# Designing a minibinder for a siderophore ABC transporter substrate-binding protein

The target is a siderophore ABC transporter substrate-binding protein from Gammaproteobacteria.

Target sequence: MIMQTMIRIGLATTLLLTSSIVMANAENTKEATLPNNPKSVASFDLGVVDTLDQLRVPVAALPKQALPNYLKKYKSSNYVDIGGLKSPDIEKLNQLHPNLIVISGRQQAQYDEFANIAPTVNLSVDPKEYEHSFKNNMVMLGKLFNKLPEMSTELAVIDKKAQDIQKKVKGSPANTLITVHYKGRLMAGDQTSYAGLINGWLGFKGVDLSEIRKKNSNTPRLVLESKEIAALNPDILFVIDRGEAIGEGKLDTNKIEDQYIKQTNAYKNNKIIYLTPDLWYLSGNGLQSVALQMDEVTQVLKK

Starting binder sequence: MSKEFEKLEVELEFLKFSIIDGEMSPSESIEQLKILLKKIKKIPDPKEKKKLMKIFKKVFKLFEKRN

Co-folded model of the target and the binder:
């Protein structure tokens, strides 16, 4: 059993290298190979949906099962449901015959299936270069839909908001810990797009996790015990609850605020911020979501 | 039962949903899988190790399906 598992891991590594080459080629698809001003757009990326909404560009189809509340207008029967984020409805896409399919990293393994139906683009962001990759995606959308002047105006609004936040954060000694919560456990969000926005773009100082990460084999996704969080003693704690975002019920904050979390500066100063789960976990990286996310993180600056 | 078992169980659960929700690159997912396999192999209790290996196989199969 372990031998077969190790053989499959080795085989998966080989397939991943091949898939990465294919995915890199797909992600390098130039705008020149995409339709000009496509009339029928299917998007699995909800940030793209909210961006096209802001630009008054029609969206024909989206994953209705994963809609955050700020996009609830798209629940209407006027829009085609193309399935779940992890379970695309290929038959519905074939019936729709869209002019463009937009995906994120979640659907990248199925790129060839989508590309057989219509021109397909992946608009992922880079957590390490969040602002740059976000703006490049927004400019690409502006060009693609002949909305570049409107996009430039929208990006100026986002930039102004970001600059105002940066000024308030500048010089603050406060350390921030970003976490994803699920079933009473907290995963560090320092290597996610959340940190790309909060730390990378907005300038919030991040808690140093290097020593804990070294003790955990430099794992990409670090699960933190509340005792470790107490020792780190963040001044600000952001919590993104996966459970509520995926429909498993409202978070009971008492499950997070245990005896150790109560020792933190974040707890003592009312700086444990429970971010809107569907906004942060299901969406992001669009004109509306980024602005809303910026509004939420600035709550910590008002006291 | 052991603290190390519970921690690895949680790490496997976070990896599982990160793969399902598309939150990790394939190279990051493989790196995490390798780390967790090494940690599971070091579990001294054979019952705990066997249970963790069952969970690991399910997560690995899911990763293969998605990638």
């Amino acid at each position: 059993m372990i031998m077969q598992t190790m053989i499959r891991i080795g085989l998966a590594t080989t397939l991943l290298l091949t898939s990465s080459i294919v995915m890199a080629n797909a992600e390098n698809t130039k705008e020149a190979t995409l339709p000009n001003n496509p009339k029928s757009v299917a998007s699995f990326d909800l940030g793209v949906v909210d961006t096209l909404d802001q630009l008054r560009v029609p969206v024909a189809a989206l994953p209705k099962q994963a809609l955050p509340n700020y996009l609830k207008k798209y629940k209407s029967s006027n829009y085609v449901d193309i399935g779940g984020l992890k379970s695309p409805d290929i038959e519905k896409l074939n019936q729709l015959h869209p002019n463009l399919i937009v995906i994120s990293g979640r659907q990248q393994a199925q790129y060839d299936e989508f590309a057989n139906i219509a021109p397909t683009v992946n608009l992922s962001v880079d957590p390490k270069e969040y602002e740059h990759s976000f703006k490049n995606n927004m400019v690409m959308l502006g060009k693609l839909f002949n909305k570049l002047p409107e996009m430039s105006t929208e990006l100026a609004v986002i930039d102004k908001k970001a600059q105002d936040i940066q000024k308030k954060v500048k010089g603050s000694p406060a350390n921030t810990l970003i976490t994803v919560h699920y079933k009473g456990r907290l995963m560090a969000g320092d290597q996610t797009s959340y940190a790309g926005l909060i730390n990378g773009w907005l300038g919030f100082k991040g808690v140093d996790l290097s020593e804990i990460r070294k003790k955990n084999s430099n794992t990409p996704r670090l699960v933190l015990e509340s005792k470790e969080i107490a020792a780190l003693n963040p001044d600000i704690l952001f919590v993104i609850d996966r459970g509520e975002a995926i429909g498993e019920g409202k978070l009971d904050t008492n499950k997070i605020e245990d005896q150790y979390i109560k020792q933190t500066n974040a707890y003592k100063n009312n700086k444990i911020i429970y971010l809107t789960p569907d906004l942060w976990y299901l969406s992001g990286n669009g004109l509306q979501s980024v602005a809303l996310q910026m509004d939420e993180v600035t709550q910590v600056l008002k006291k | 039962m052991s603290k190390e078992f519970e921690k690895l169980e949680v790490e496997l659960e976070f990896l599982k949903f990160s793969i399902i929700d598309g939150e990790m690159s394939p190279s990051e997912s493989i790196e995490q899988l390798k780390i967790l396999l090494k940690k599971i192999k070091k579990i001294p209790d054979p019952k705990e190790k066997k249970k963790l290996m069952k969970i690991f196989k399910k997560v690995f199969k899911l990763f293969e399906k998605r990638n």

All structures and outcomes here are a structural model's predictions, plausible but untested by experiment.

## Round 1: F56L

Phe56, in the binder's third helix, rests against the target's Thr5 and Ile9. Replacing it with leucine leaves predicted affinity about the same, so the starting design stays.

The smaller side chain finds no lasting partner, and binder Pro26 loses touch with target Leu16. These contacts apparently contribute little.

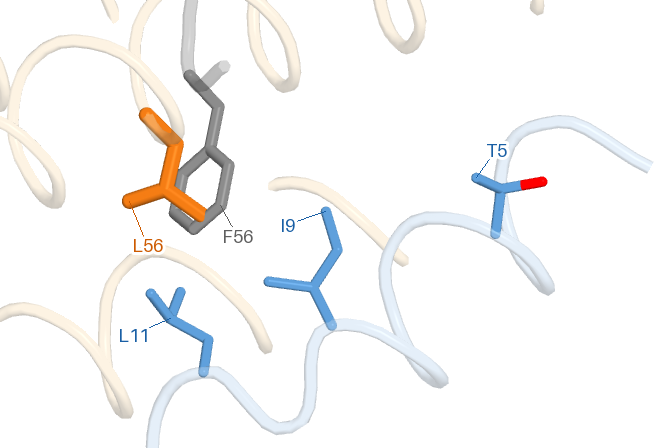
F56L near target Thr5, Ile9 and Leu11, with the old side chain in gray, the new one in orange and target residues in blue. Here and below, any dashes link polar atoms that lie close in one sampled model; only those that persist from model to model count as bonds in the text.

## Round 2: K7Y

In the binder's first helix, Lys7 hydrogen-bonds to target Asn216. With tyrosine in its place, the design ranks far lower, and the mutation is dropped.

The model cannot place this binder reliably, so there are no new contacts to interpret. A rigid, neutral ring may be a poor substitute for lysine's flexible reach and positive charge.

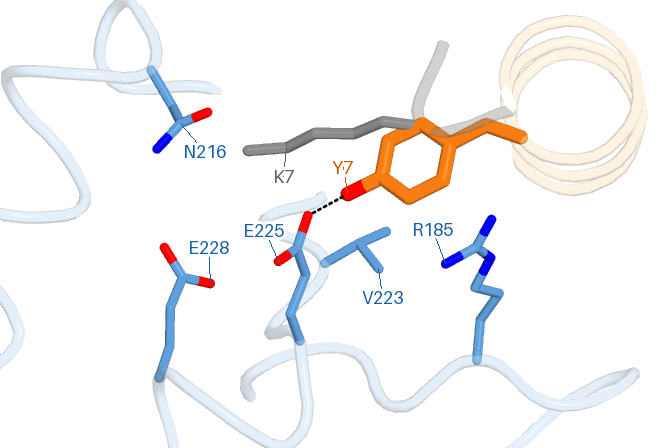
K7Y with target Arg185, Asn216, Val223, Glu225 and Glu228.

## Round 3: I35A

This mutation trims Ile35, a second-helix residue lying against target Ser217 and Thr219, to alanine. The ranking hardly moves, and isoleucine stays.

Alanine still reaches Thr219 but gives up Ser217, which suggests that the extra bulk adds little along this polar loop.

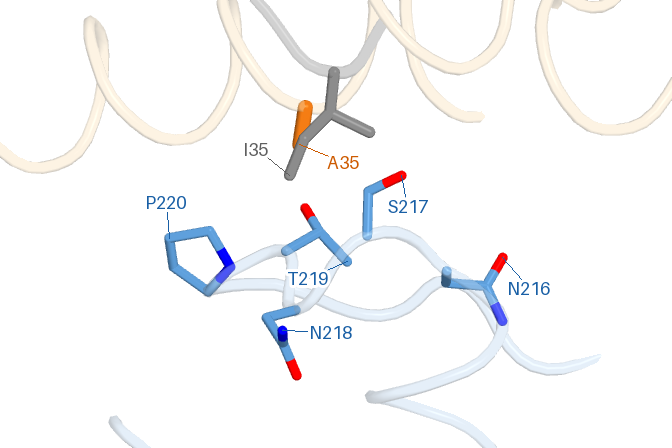
I35A beside the target stretch from Asn216 to Pro220.

## Round 4: F63I

Binder Phe63, which touches target Ala12 from the third helix, becomes isoleucine. Predicted affinity falls, so phenylalanine is kept.

No dependable bound arrangement emerges, leaving the cause uncertain. The ring may support the binder's own packing in a way that the branched isoleucine cannot.

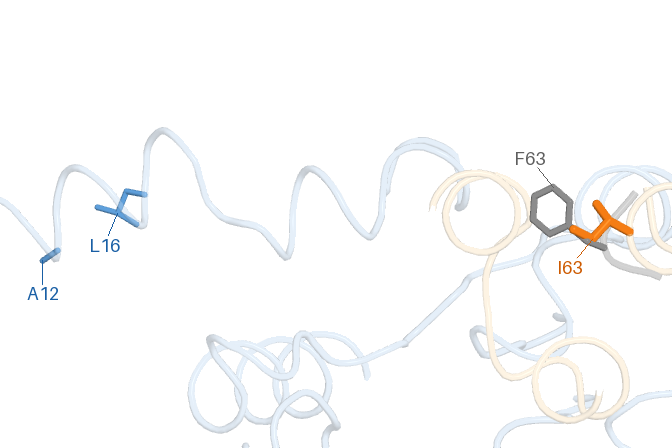
F63I with target Ala12 and Leu16.

## Round 5: F60Y

On the same helix, Phe60 lies against target Arg8, Ile9 and Ala12. Tyrosine adds a hydroxyl to its ring. The result is about level by the score and is not carried forward.

The binder shifts, and Tyr60 holds no consistent contact. Binder Pro26 and Ile30 also part from target Leu16 and Thr13, respectively. Once again, contacts near the target's N-terminus seem dispensable.

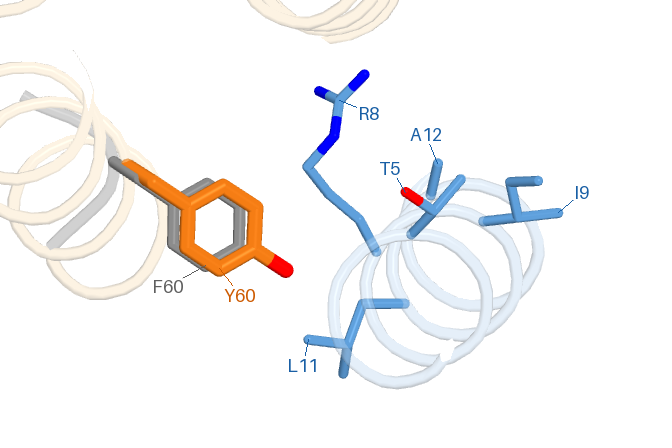
F60Y among target Thr5, Arg8, Ile9, Leu11 and Ala12.

## Round 6: E23N

Glu23 sits in the loop between the binder's first two helices. It leans on and hydrogen-bonds to target Tyr281, and makes a backbone hydrogen bond with target Arg221. When it becomes the shorter, neutral asparagine, predicted affinity rises sharply. E23N is carried forward in the best design so far.

In this round's model, Asn23 keeps only the bond to Arg221, while binder Pro26 and Ile30 lose their contacts with target Leu16 and Thr13. These losses do not explain the gain. Asparagine may suit the loop's turn better, or avoid the cost of partly burying a charge.

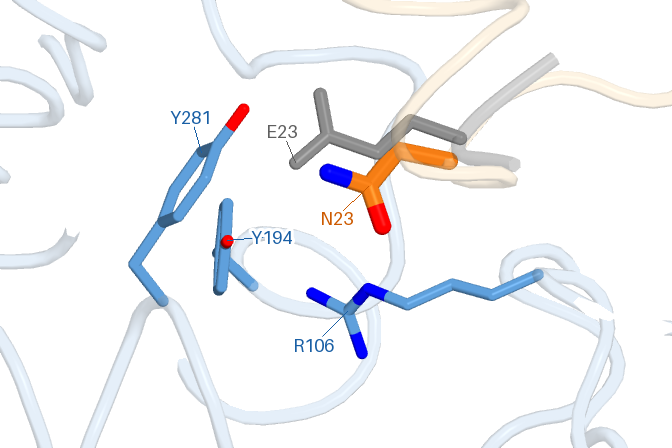
E23N with target Arg106, Tyr194 and Tyr281.

## Round 7: F14Y

Phe14, in the binder's first helix, nestles among target Tyr182, Arg185, Met187 and Val223. Changing it to tyrosine gives a design far inferior by the score to the best design so far, so Phe14 remains.

The model no longer settles on a trustworthy placement. Since the only addition is a hydroxyl, a likely explanation is that this largely nonpolar patch has no room or hydrogen-bond partner for it.

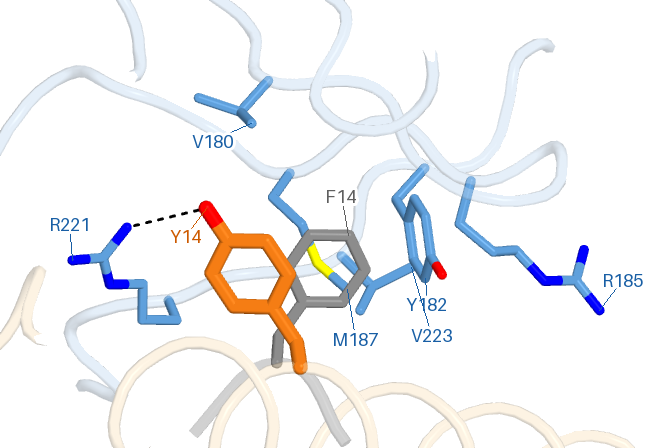
F14Y amid target Val180, Tyr182, Arg185, Met187, Arg221 and Val223.

## Round 8: V10W

One helical turn away, binder Val10 touches target Arg185 and Val223. A version with the much larger tryptophan ranks lower and is set aside.

Trp10 meets the same two residues, but the binder moves. Its Lys7 trades target Asn216 for Glu225 and a salt bridge with Glu228, its Glu11 trades target Val223 for a hydrogen bond to Thr219, and its Asn23 loses the bond to target Arg221. The bulky ring probably forces a poorer fit that the new contacts cannot offset.

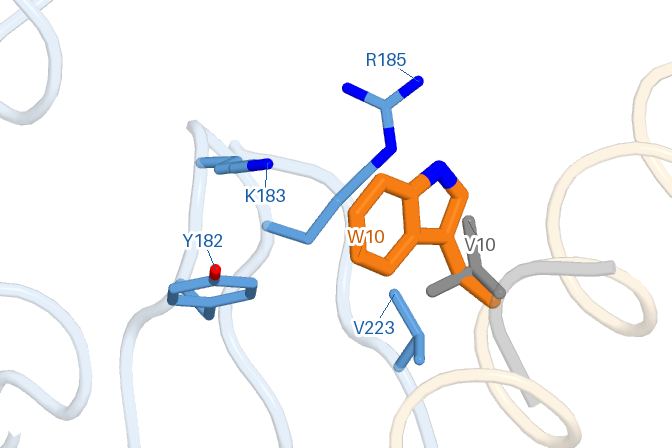
V10W with target Tyr182, Lys183, Arg185 and Val223.

## Round 9: E11N

Next, asparagine replaces Glu11, a first-helix residue resting on target Val223. Predicted affinity falls, and glutamate stays.

Asn11 only grazes target Arg221 and Val223, and binder Ile35 loses target Ser217. New contacts from binder Ile30 and Phe63 to target Ser19, and from binder Phe60 to target Leu15, do not compensate. Glutamate's length, or its negative charge near Arg221, may be what is missed.

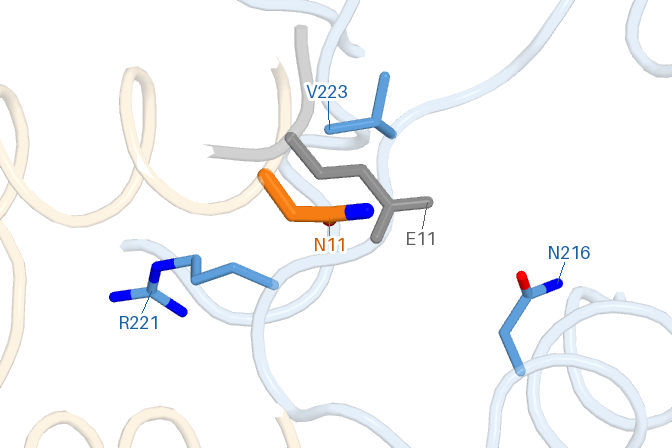
E11N near target Asn216, Arg221 and Val223.

## Round 10: R66Y

Near the end of the binder's third helix, Arg66 just brushes target Lys86 and Ala109. With tyrosine here, the design ranks higher, and R66Y joins E23N in the best design so far.

Tyr66 settles against Lys86. The ring plausibly offers a broad surface for the lysine's hydrocarbon chain, and the swap also removes a positive charge that may have repelled it.

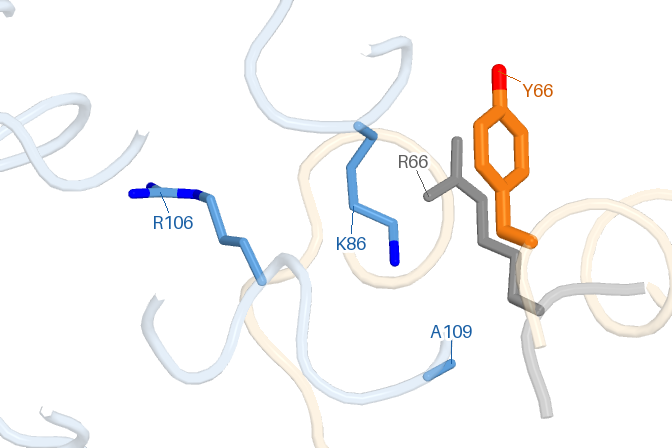
R66Y with target Lys86, Arg106 and Ala109.

## Round 11: E11I

Binder Glu11, still in contact with target Val223, now becomes isoleucine. This variant is inferior by the score and is not kept.

Ile11 also touches Val223, but the binder changes position. With both a polar and a hydrophobic replacement faring worse, the position seems to need more than that contact. Both are shorter than glutamate and lack its charge.

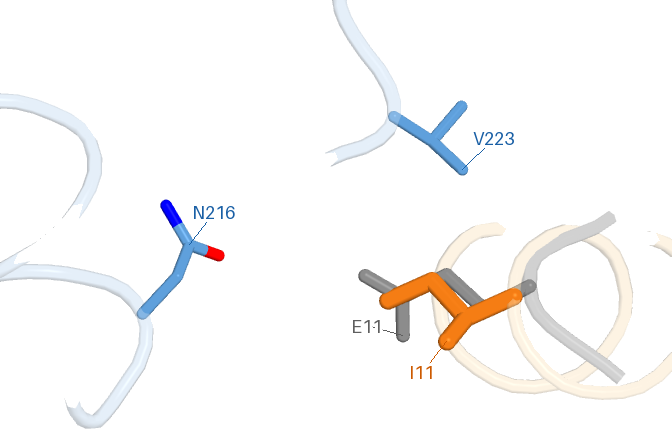
E11I beside target Asn216 and Val223.

## Round 12: F60L

In the best design so far, Phe60 makes only glancing contact with target Arg8. Substituting leucine leaves predicted affinity essentially unchanged, so phenylalanine stays.

Leu60 skims target Ile9 instead. Together with the earlier tyrosine result, this suggests that position 60 carries little of the interface.

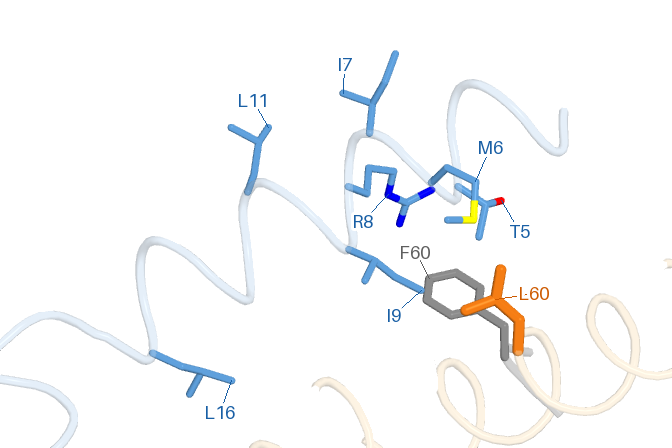
F60L with nearby target residues, including Thr5, Arg8, Ile9 and Leu11.

## Round 13: G22Q

Gly22, next to Asn23 in the binder's loop, lightly touches target Lys86 and Arg106. On changing it to glutamine, predicted affinity falls steeply, and glycine is retained.

Gln22 lies against target Arg106 and Gln107, and binder Glu13 gains a contact with target Tyr182. However, Arg106 loses two partners on the binder: a backbone hydrogen bond with Asp21 and a hydrogen bond with Asn23, both present in the best design so far. Glycine's small size and backbone freedom probably let the loop make those bonds.

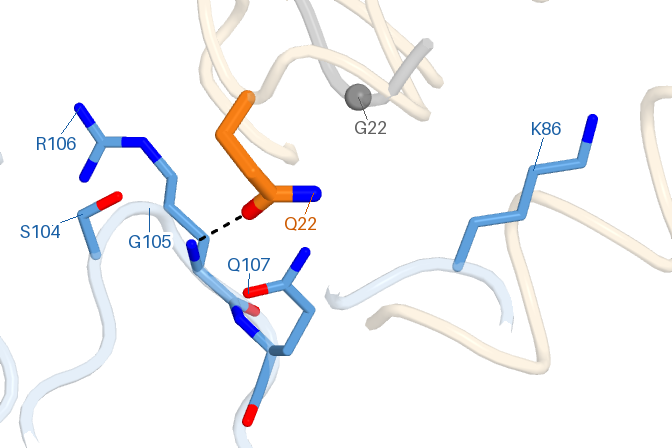
G22Q with target Lys86, Ser104, Gly105, Arg106 and Gln107.

## Round 14: E64K

Glu64, in the binder's third helix, forms a salt bridge with target Arg8. Lysine reverses its charge. The two designs rank about equally, and glutamate stays.

The binder shifts and Lys64 has no stable partner on the target, so the salt bridge appears to be worth little.

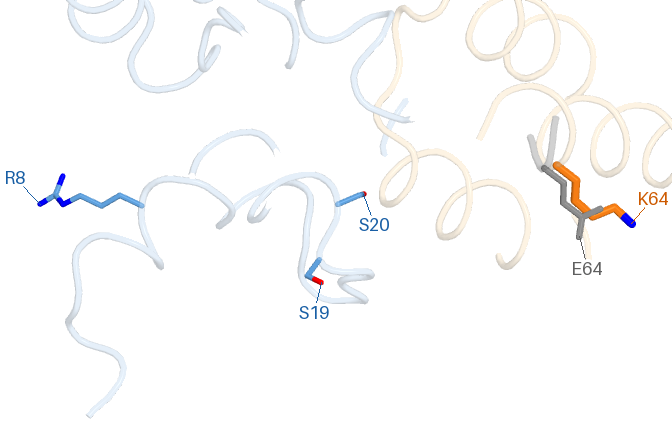
E64K with target Arg8, Ser19 and Ser20.

## The final design: E23N/R66Y

The best design overall carries E23N/R66Y. It ranks far higher than the start, and its interface is predicted with confidence.

Final binder sequence: MSKEFEKLEVELEFLKFSIIDGNMSPSESIEQLKILLKKIKKIPDPKEKKKLMKIFKKVFKLFEKYN

In this model, binder Asn23 does more than when it first appeared. It hydrogen-bonds to target Arg106 and Tyr281, rests against Tyr281 and keeps its backbone bond with Arg221.

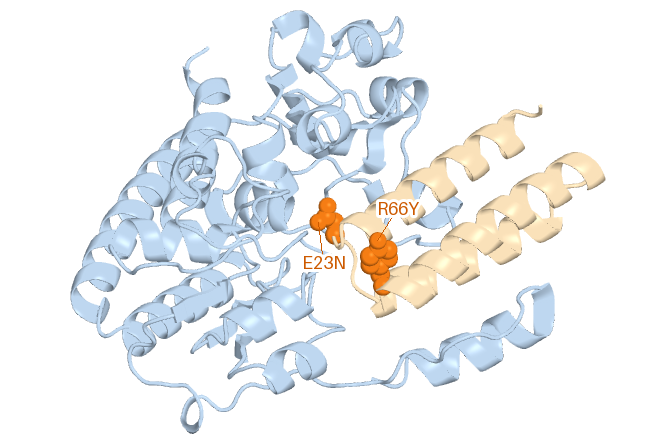
The final complex, with the target in pale blue, the binder in pale orange and the E23N/R66Y side chains as orange spheres.

## What this target wants from a binder

On the binder's first helix, the predictions favor phenylalanine at position 14, against target Tyr182, Arg185, Met187 and Val223. Around it, they prefer a compact valine at 10, glutamate at 11 and a lysine at 7 that reaches target Asn216. In the loop, they favor glycine at 22 and a short, neutral asparagine at 23, close to target Arg106 and Tyr281.

Other modelled contacts are never tested by mutation. Binder Phe17 meets target Tyr182 and Arg242, binder Asp21 and Glu28 form salt bridges with target Arg242 and Arg221, respectively, and binder Gln32 hydrogen-bonds to target Thr219.

On the third helix, the predictions favor tyrosine over arginine at 66, facing target Lys86, and phenylalanine over isoleucine at 63. Positions 56, 60 and 64, like 35 on the second helix, tolerate the substitutions tried without benefiting from them.

The changes to avoid, by these predictions, are tyrosine at 7 or 14, a bulky ring at 10, shorter neutral residues at 11, and a long side chain at 22 that gains packing at the expense of the loop's hydrogen bonds.